The binder covered a largely helical face of the COX assembly mitochondrial protein from Ustilaginaceae, where leucine, methionine and phenylalanine side chains lay among lysines and arginines, next to a short polar loop. It was an antibody Fv of 225 residues, numbered here sequentially along each chain rather than by an antibody convention. All structures were predicted, and every outcome was computed from the modelled interface rather than measured.

The target sequence, possibly a single domain of the protein, was: MSSSTSDSTRPQRILSNREEDTLMKQQKAKALKQCRAQMQDFVECSKTRTISMLWSCRDQKHALRDCLRTYTSEEAMEREKQTFLQQPRDSDSRHV

The starting heavy and light chains were: VH: EVQLQESGTELVKPGASVKISCKASGYTFKFYYMHWVKQRPEQGLEWIGYIFTFFGYTKYNEKFKVKATLTADQSSSTAYMQLNSLTSEDSAVYFCKRQDFDNPPEEYWGQGTTLTVSS VL: DIELTQSPSSLSASLGGKVTITCKASQDISGFLGWYQHKPGKGPRLLIHYASNLQPGIPSRFRGSGSGRDYSFSISNLEGGDIATYYCLQGYGPPTFGGGTKLEIK

Computed backbone of the complex, before any changes:
Amino acid sequence: MSSSTSDSTRPQRILSNREEDTLMKQQKAKALKQCRAQMQDFVECSKTRTISMLWSCRDQKHALRDCLRTYTSEEAMEREKQTFLQQPRDSDSRHV
Amino acid sequence: EVQLQESGTELVKPGASVKISCKASGYTFKFYYMHWVKQRPEQGLEWIGYIFTFFGYTKYNEKFKVKATLTADQSSSTAYMQLNSLTSEDSAVYFCKRQDFDNPPEEYWGQGTTLTVSS
Amino acid sequence: DIELTQSPSSLSASLGGKVTITCKASQDISGFLGWYQHKPGKGPRLLIHYASNLQPGIPSRFRGSGSGRDYSFSISNLEGGDIATYYCLQGYGPPTFGGGTKLEIK
């Protein structure tokens, strides 16, 4: 957040617990949707294996992990929180 | 550090069902397998199955396919095992074990739930 | 199912001594074998994964080795805190445990 601007002249709002929970659930759903191909690849590889799948399917695991981190890392969550805080509160359909 | 808390000791009658819970402490957005293990003095340790909690995918030991049902509630970080049609053979200590997806050597075990099935 | 034949079923040894436990698989399991310590009233503790790799925080006096079907586990410089039952577990197929080894220190 670059805030050497006029943003310092008004109160910064923070996410409520409910808003944070909603955002977390939305980011999880986005990750599942965007990483569907990587998820399918890992699930298909793991069907022929059991516990050793973490080693045997390591390429599929790494691809899935990297995709999921795009949407669920601390950095990704912080960016989404800042985007969320810039939206008008009354018009936010995800607000409960 | 992750800690697993299982539900308490159960005393139940034959023919009943029981649902054992395993709750992870702390909130993390992690992907993991929750395994369940049965311990009896004469039988040692037996693997029951796992659930990949994020996707709900399950895999069962054939011996337990009818006996056990594994579920999870991601919002409460809790995994469940339901045992059906209880008999004296189901009297045992039941452990949950979390195996992390990202860091495969990391395992965390619950304290065990003692189930006693008696008439 | 892959059977693990763990030997011996019980051991008695002196403080400061060394013990060895073996685990033989009914088929090649390619090193997908772990060793667990289990004390009454607690959940099992993983000591060694992938046949020979120590878990973080486990002293180097615990050692695992082996390949194929044949695996060994040893504890050197035995301490009273090592009194436990030890299990091998294979993760190549559907997981199965060895029969366990009760260790007593006299």

Each trial made one edit to the template, meaning the best design up to that point, and was compared with it. The first edit was heavy H35M, at a CDR-H1 histidine that had no consistent contact with the target. The predicted effect was negative, and the variant could not be placed reliably on the target. Contacts did not explain this, although a residue at the base of a loop can support its neighbours without reaching the target itself.

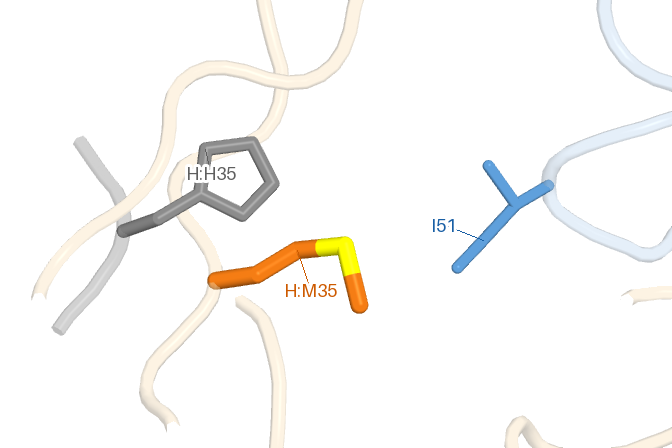
Heavy H35M is shown near target I51, with the old side chain in gray, the new one in orange and the target in blue. Each close-up shows one of several predicted models, with close polar atoms joined by dashes; the description keeps to bonds found in a majority of the models.

The second trial, heavy Q99N, shortened a CDR-H3 glutamine that only grazed target I51. The variant ranked lower, with no dependable binding mode. Asparagine keeps the amide but holds it one carbon closer to the backbone, so the loop may have needed the longer reach of glutamine.

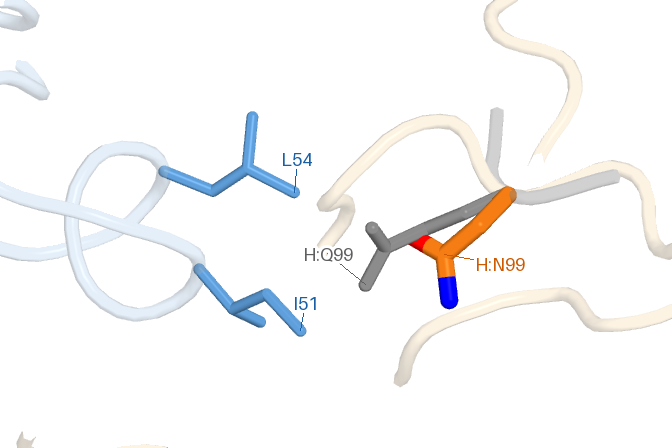
Heavy Q99N is overlaid on the template's pose beside target I51 and L54.

Heavy F54G removed a CDR-H2 ring that rested against target K28 and L32. This was predicted to be damaging and left the placement of the binder uncertain. Glycine offers no side chain to cover the leucine or the aliphatic stem of the lysine, and it may also have loosened the loop.

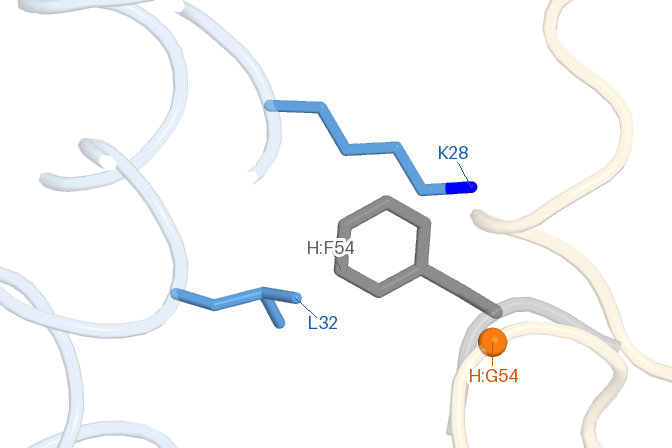
Heavy F54G is overlaid on the template's pose with target K28 and L32.

In CDR-H1, heavy Y33V replaced a tyrosine that lay against target M53. It ranked lower than the template, and no convincing complex emerged. Methionine packs well against aromatic faces, and the short, branched valine probably could not supply an equivalent surface.

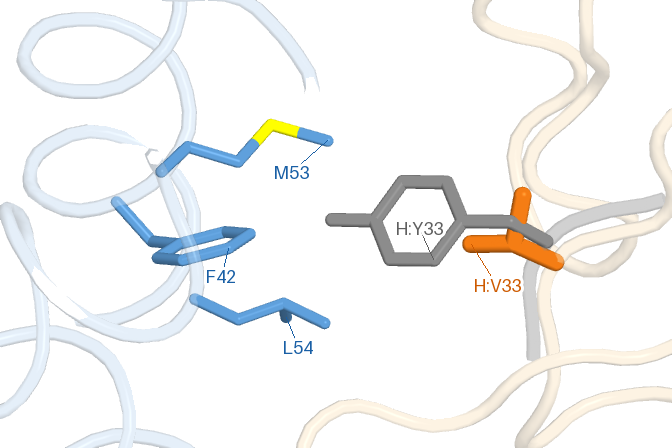
Heavy Y33V is superimposed on the template's pose near target F42, M53 and L54.

Heavy F52R exchanged a CDR-H2 phenylalanine, in marginal contact with target F42, for arginine. The predicted effect was negative, and the binder's position was unresolved. The edit brought a charge toward the nonpolar target residues M39, F42 and V43, where it would probably have been costly to bury.

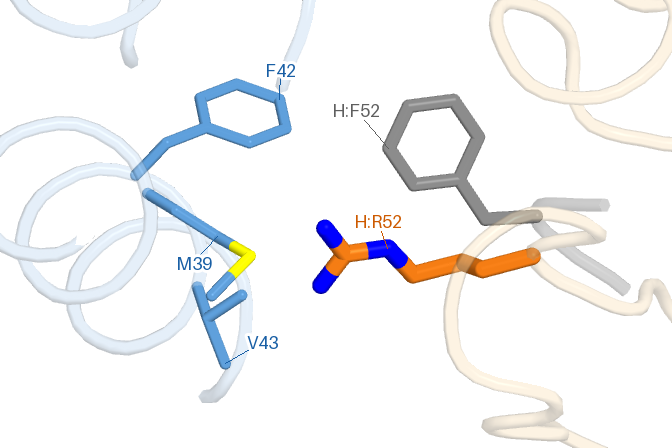
Heavy F52R is laid onto the template's pose among target M39, F42 and V43.

The sixth trial, heavy F54V, returned to the ring that covered target K28 and L32. It was predicted to be tolerated, and the starting design remained the template. Valine kept the contact with target L32 but not with K28. Elsewhere, heavy F31 took over from heavy F29 on target T72, and heavy Y33 lost its packing against target M53. Set beside glycine, this suggested that a modest nonpolar side chain on the leucine was sufficient.

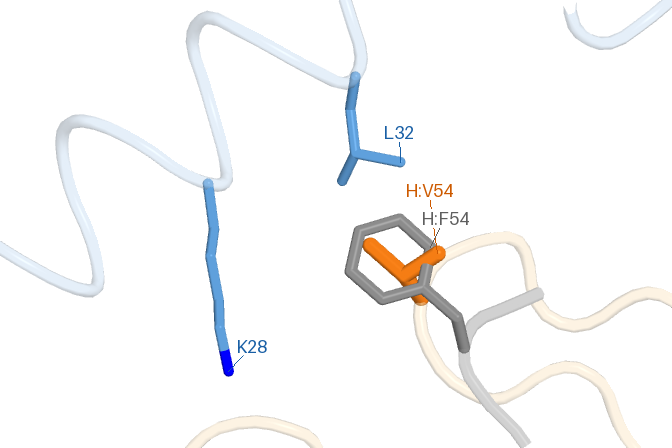
Heavy F54V is shown with target K28 and L32.

Heavy F54H tested an imidazole in place of the same phenyl ring on target K28 and L32. This variant ranked lower and had no well-defined pose. Since valine had been accepted while histidine and glycine had not, the position appeared to need hydrophobic surface more than an aromatic ring.

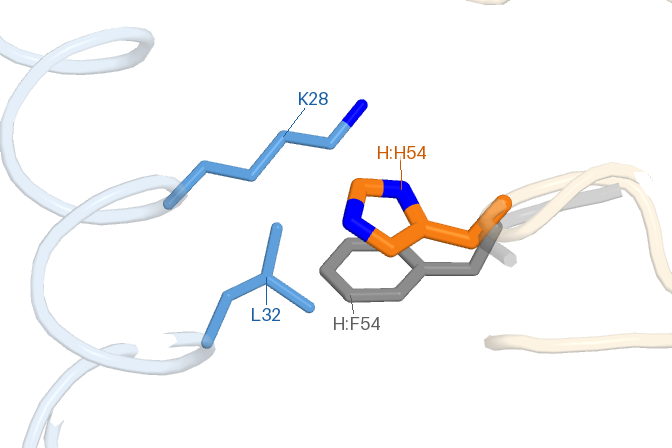
Heavy F54H is overlaid on the template's pose next to target K28 and L32.

Heavy D102G removed a CDR-H3 aspartate that packed against target R65 and formed a salt bridge with target R69. The edit was predicted to be damaging, and the complex could no longer be modelled with confidence. An acid suits this basic stretch of the target, so lost charge complementarity was a plausible cause, though the added flexibility of glycine could have contributed.

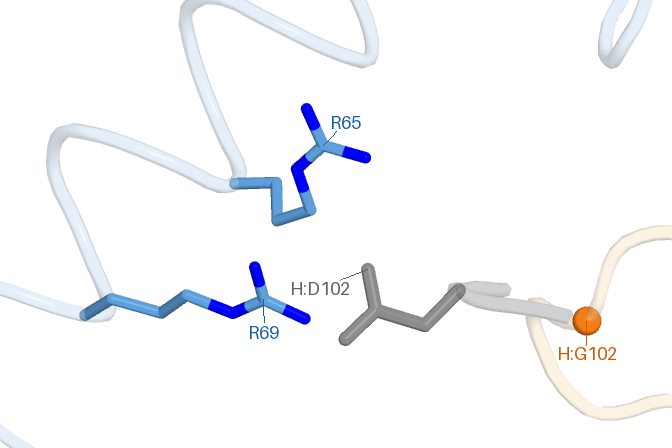
Heavy D102G is superimposed on the template's pose with target R65 and R69.

The ninth trial, heavy Y33F, took the hydroxyl off the tyrosine that contacted target M53. The predicted effect was strongly positive, and this variant became the template. The phenylalanine packed against target F42 and L54 as well as M53. Farther away, heavy T28 replaced heavy Y27 on target M24, while heavy Y27 moved against target E74 and hydrogen-bonded to the backbone of target T72. A buried hydroxyl without a partner is unfavorable, and removing it probably let the ring settle into a hydrophobic cluster that valine had been too small to fill.

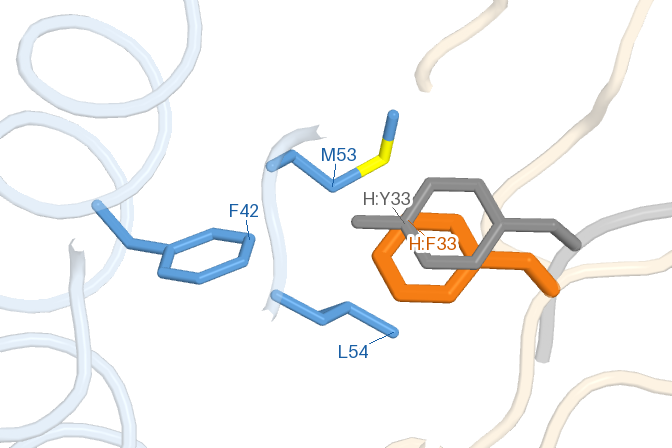
Heavy Y33F is shown among target F42, M53 and L54.

Heavy F55S put a small polar residue in place of a CDR-H2 ring that spanned target L32, M39, L64 and L68. The predicted effect was neutral, and the edit was not retained. Serine only brushed target L32 and M39, while the backbone of heavy F54 gained a hydrogen bond to target K28. That bond may have offered some compensation, but the contacts did not fully explain why so much packing was dispensable.

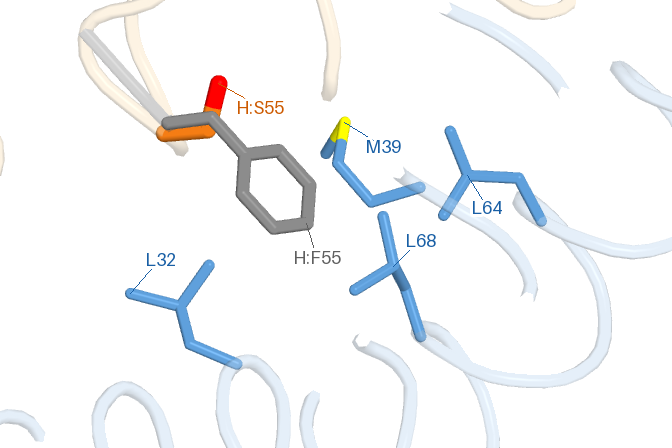
Heavy F55S is shown facing target L32, M39, L64 and L68.

Heavy F101Y added a hydroxyl to the CDR-H3 ring that lay against target F42, K61, L64 and R65. The variant ranked far lower. Tyrosine still touched target F42 and K61, and it gained target L54 and a backbone hydrogen bond to target K61, but it left L64 and R65. The contacts that heavy Y27 and T28 had acquired in the ninth trial also disappeared. The hydroxyl probably fitted poorly in this site and displaced the ring, a cost the new hydrogen bond did not repay.

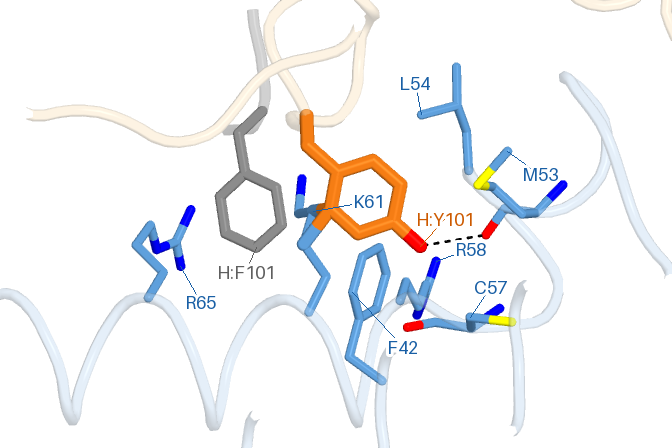
Heavy F101Y is shown with surrounding target residues, including F42, L54, K61 and R65.

In the twelfth trial, heavy F55W enlarged the ring that covered target L32, M39, L64 and L68. It was predicted to be tolerated, with no gain to carry forward. Tryptophan preserved those contacts and also reached target C35. With serine and tryptophan ranking about level with phenylalanine, this position seemed to have room to spare and little influence on predicted binding.

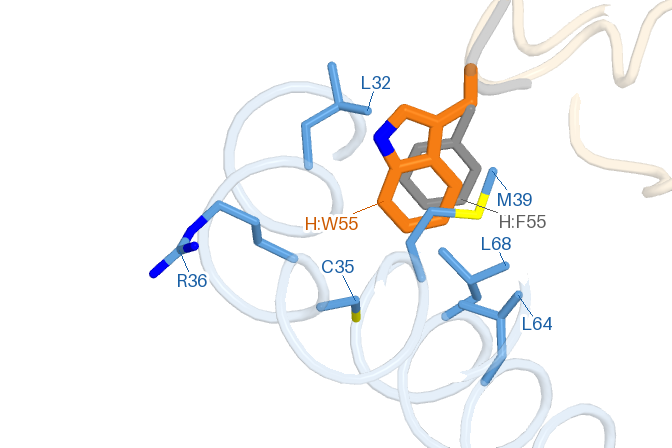
Heavy F55W is shown near target L32, C35, M39, L64 and L68.

Heavy F31G stripped the side chain from a CDR-H1 residue that packed on target L68 and T72. The predicted effect was strongly negative, with no trustworthy pose. The ring had probably anchored the loop to this helix, although glycine alone could not distinguish lost packing from increased backbone freedom.

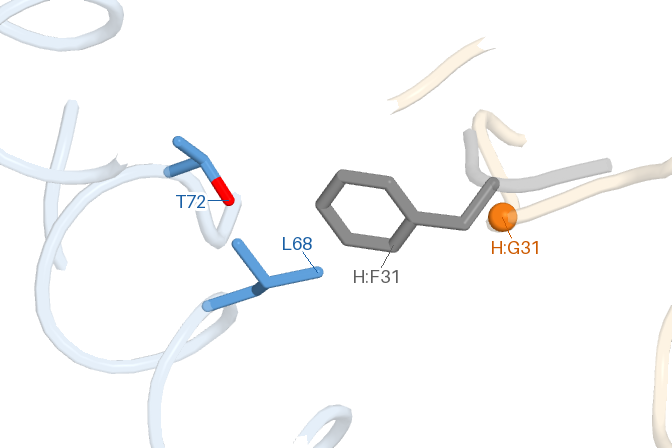
Heavy F31G is overlaid on the template's pose beside target L68 and T72.

Heavy F101G removed the ring from its site among target F42, K61, L64 and R65. This was predicted to be severely damaging. The binder shifted, and the glycine made only a backbone hydrogen bond to target R58. Heavy K30 packed on target T72 and bonded to its backbone, and heavy F31 reached target R65, while heavy Y27 and T28 lost their contacts. Together with the tyrosine result, this suggested a site that needed filling by a wholly nonpolar side chain of about phenylalanine's size.

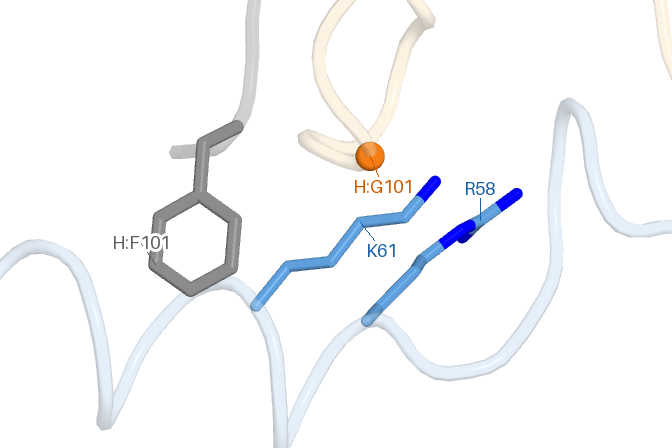
Heavy F101G is shown near target R58 and K61, with the template laid onto the variant's pose.

Heavy F29Y added a hydroxyl to a CDR-H1 ring that touched target M24, K28, T72 and M77. The variant ranked about level with the template and was not adopted. Tyrosine kept target M24 and M77 and exchanged K28 and T72 for E74, and heavy Y27 lost its hydrogen bond to the target T72 backbone. This part of the interface could apparently rearrange around a hydroxyl, perhaps because it was more open to solvent.

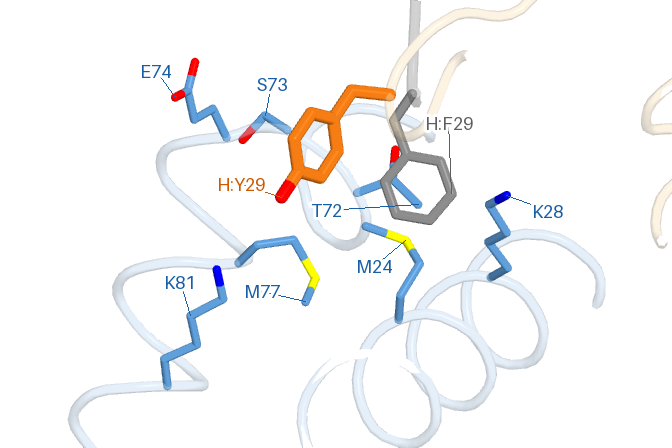
Heavy F29Y is shown with nearby target residues, including M24, K28, T72, E74 and M77.

The sixteenth trial, light P95V, altered a CDR-L3 proline that made no persistent contact with the target. It was predicted to be advantageous, and the variant became the template. Valine packed against target T50, and the backbones of light G91 and G93 hydrogen-bonded to that threonine. Replacing proline may have freed CDR-L3 to fit the target loop while adding a small nonpolar contact. Heavy Y27 and T28 again lost their contacts, so that loss was unlikely by itself to explain the results at heavy position 101.

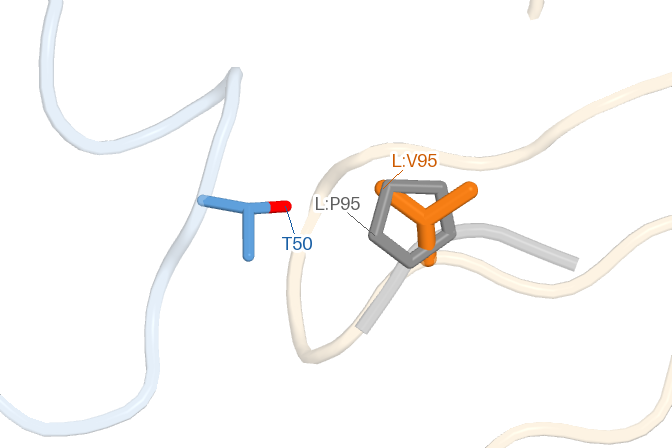
Light P95V is shown beside target T50.

Heavy F33T substituted threonine for the ring seated among target F42, M53 and L54. The variant ranked far lower, and its placement on the target was unreliable. Threonine is both short and polar. Across the residues tried here, the site appeared to favor a large aromatic surface and to do best when that surface carried no hydroxyl.

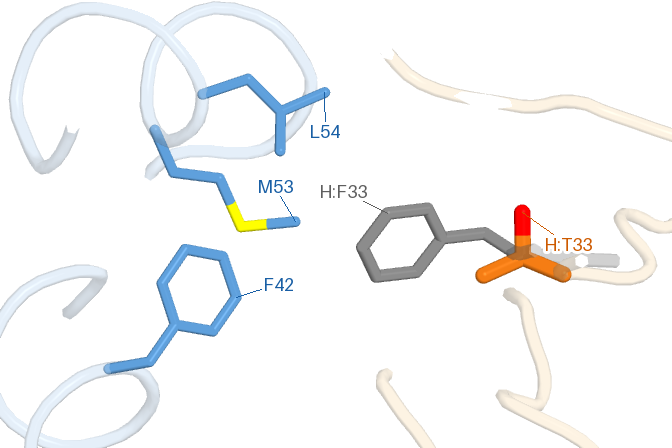
Heavy F33T is superimposed on the template's pose with target F42, M53 and L54.

Light L89Q replaced a CDR-L3 leucine that made only glancing contact with target I51. The predicted effect was neutral, and the template was unchanged. Glutamine touched target I51 just as lightly, so the position probably lay too far from the target for its polarity to matter much.

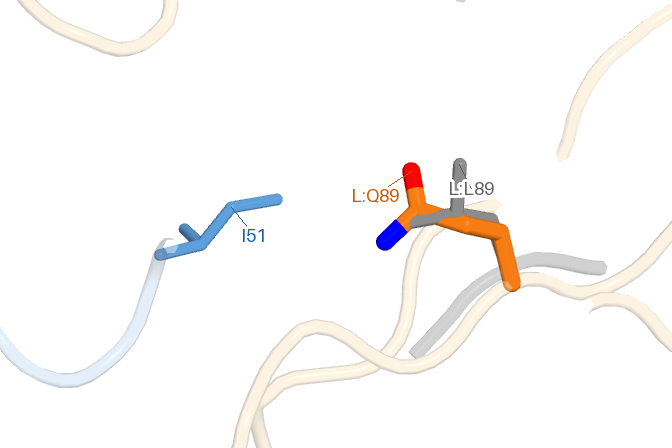
Light L89Q is shown near target I51.

The best design overall carried heavy Y33F/light P95V. It ranked far higher than the starting design, and its interface was predicted with confidence.

Its sequences were: VH: EVQLQESGTELVKPGASVKISCKASGYTFKFYFMHWVKQRPEQGLEWIGYIFTFFGYTKYNEKFKVKATLTADQSSSTAYMQLNSLTSEDSAVYFCKRQDFDNPPEEYWGQGTTLTVSS VL: DIELTQSPSSLSASLGGKVTITCKASQDISGFLGWYQHKPGKGPRLLIHYASNLQPGIPSRFRGSGSGRDYSFSISNLEGGDIATYYCLQGYGPVTFGGGTKLEIK

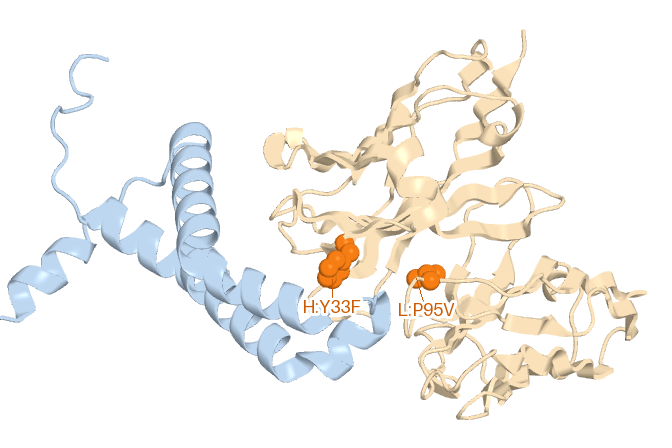
The final complex is shown with the target in pale blue, the binder in pale orange and the side chains of heavy Y33F/light P95V as orange spheres.

The predictions favored a binder that met the target's hydrophobic surface with nonpolar rings: heavy F33 on target F42, M53 and L54, heavy F101 on target K61, L64 and R65, and heavy F31 on target L68 and T72. Heavy position 54 needed a hydrophobic side chain against target L32, for which valine sufficed. Aspartate was preferred to glycine at heavy position 102 beside target R65, although its salt bridge to target R69 was absent from the final model. At the target loop, valine at light position 95 was favored, accompanied by CDR-L3 backbone hydrogen bonds to target T50. Heavy positions 29 and 55 and light position 89 accepted the replacements tried.

The predictions argued against hydroxyls or small side chains at heavy positions 33 and 101, glycine at heavy position 31, glycine or histidine at heavy position 54, and arginine at heavy position 52. They also favored keeping heavy H35 and Q99, which showed that a residue with little direct contact was not necessarily free to change.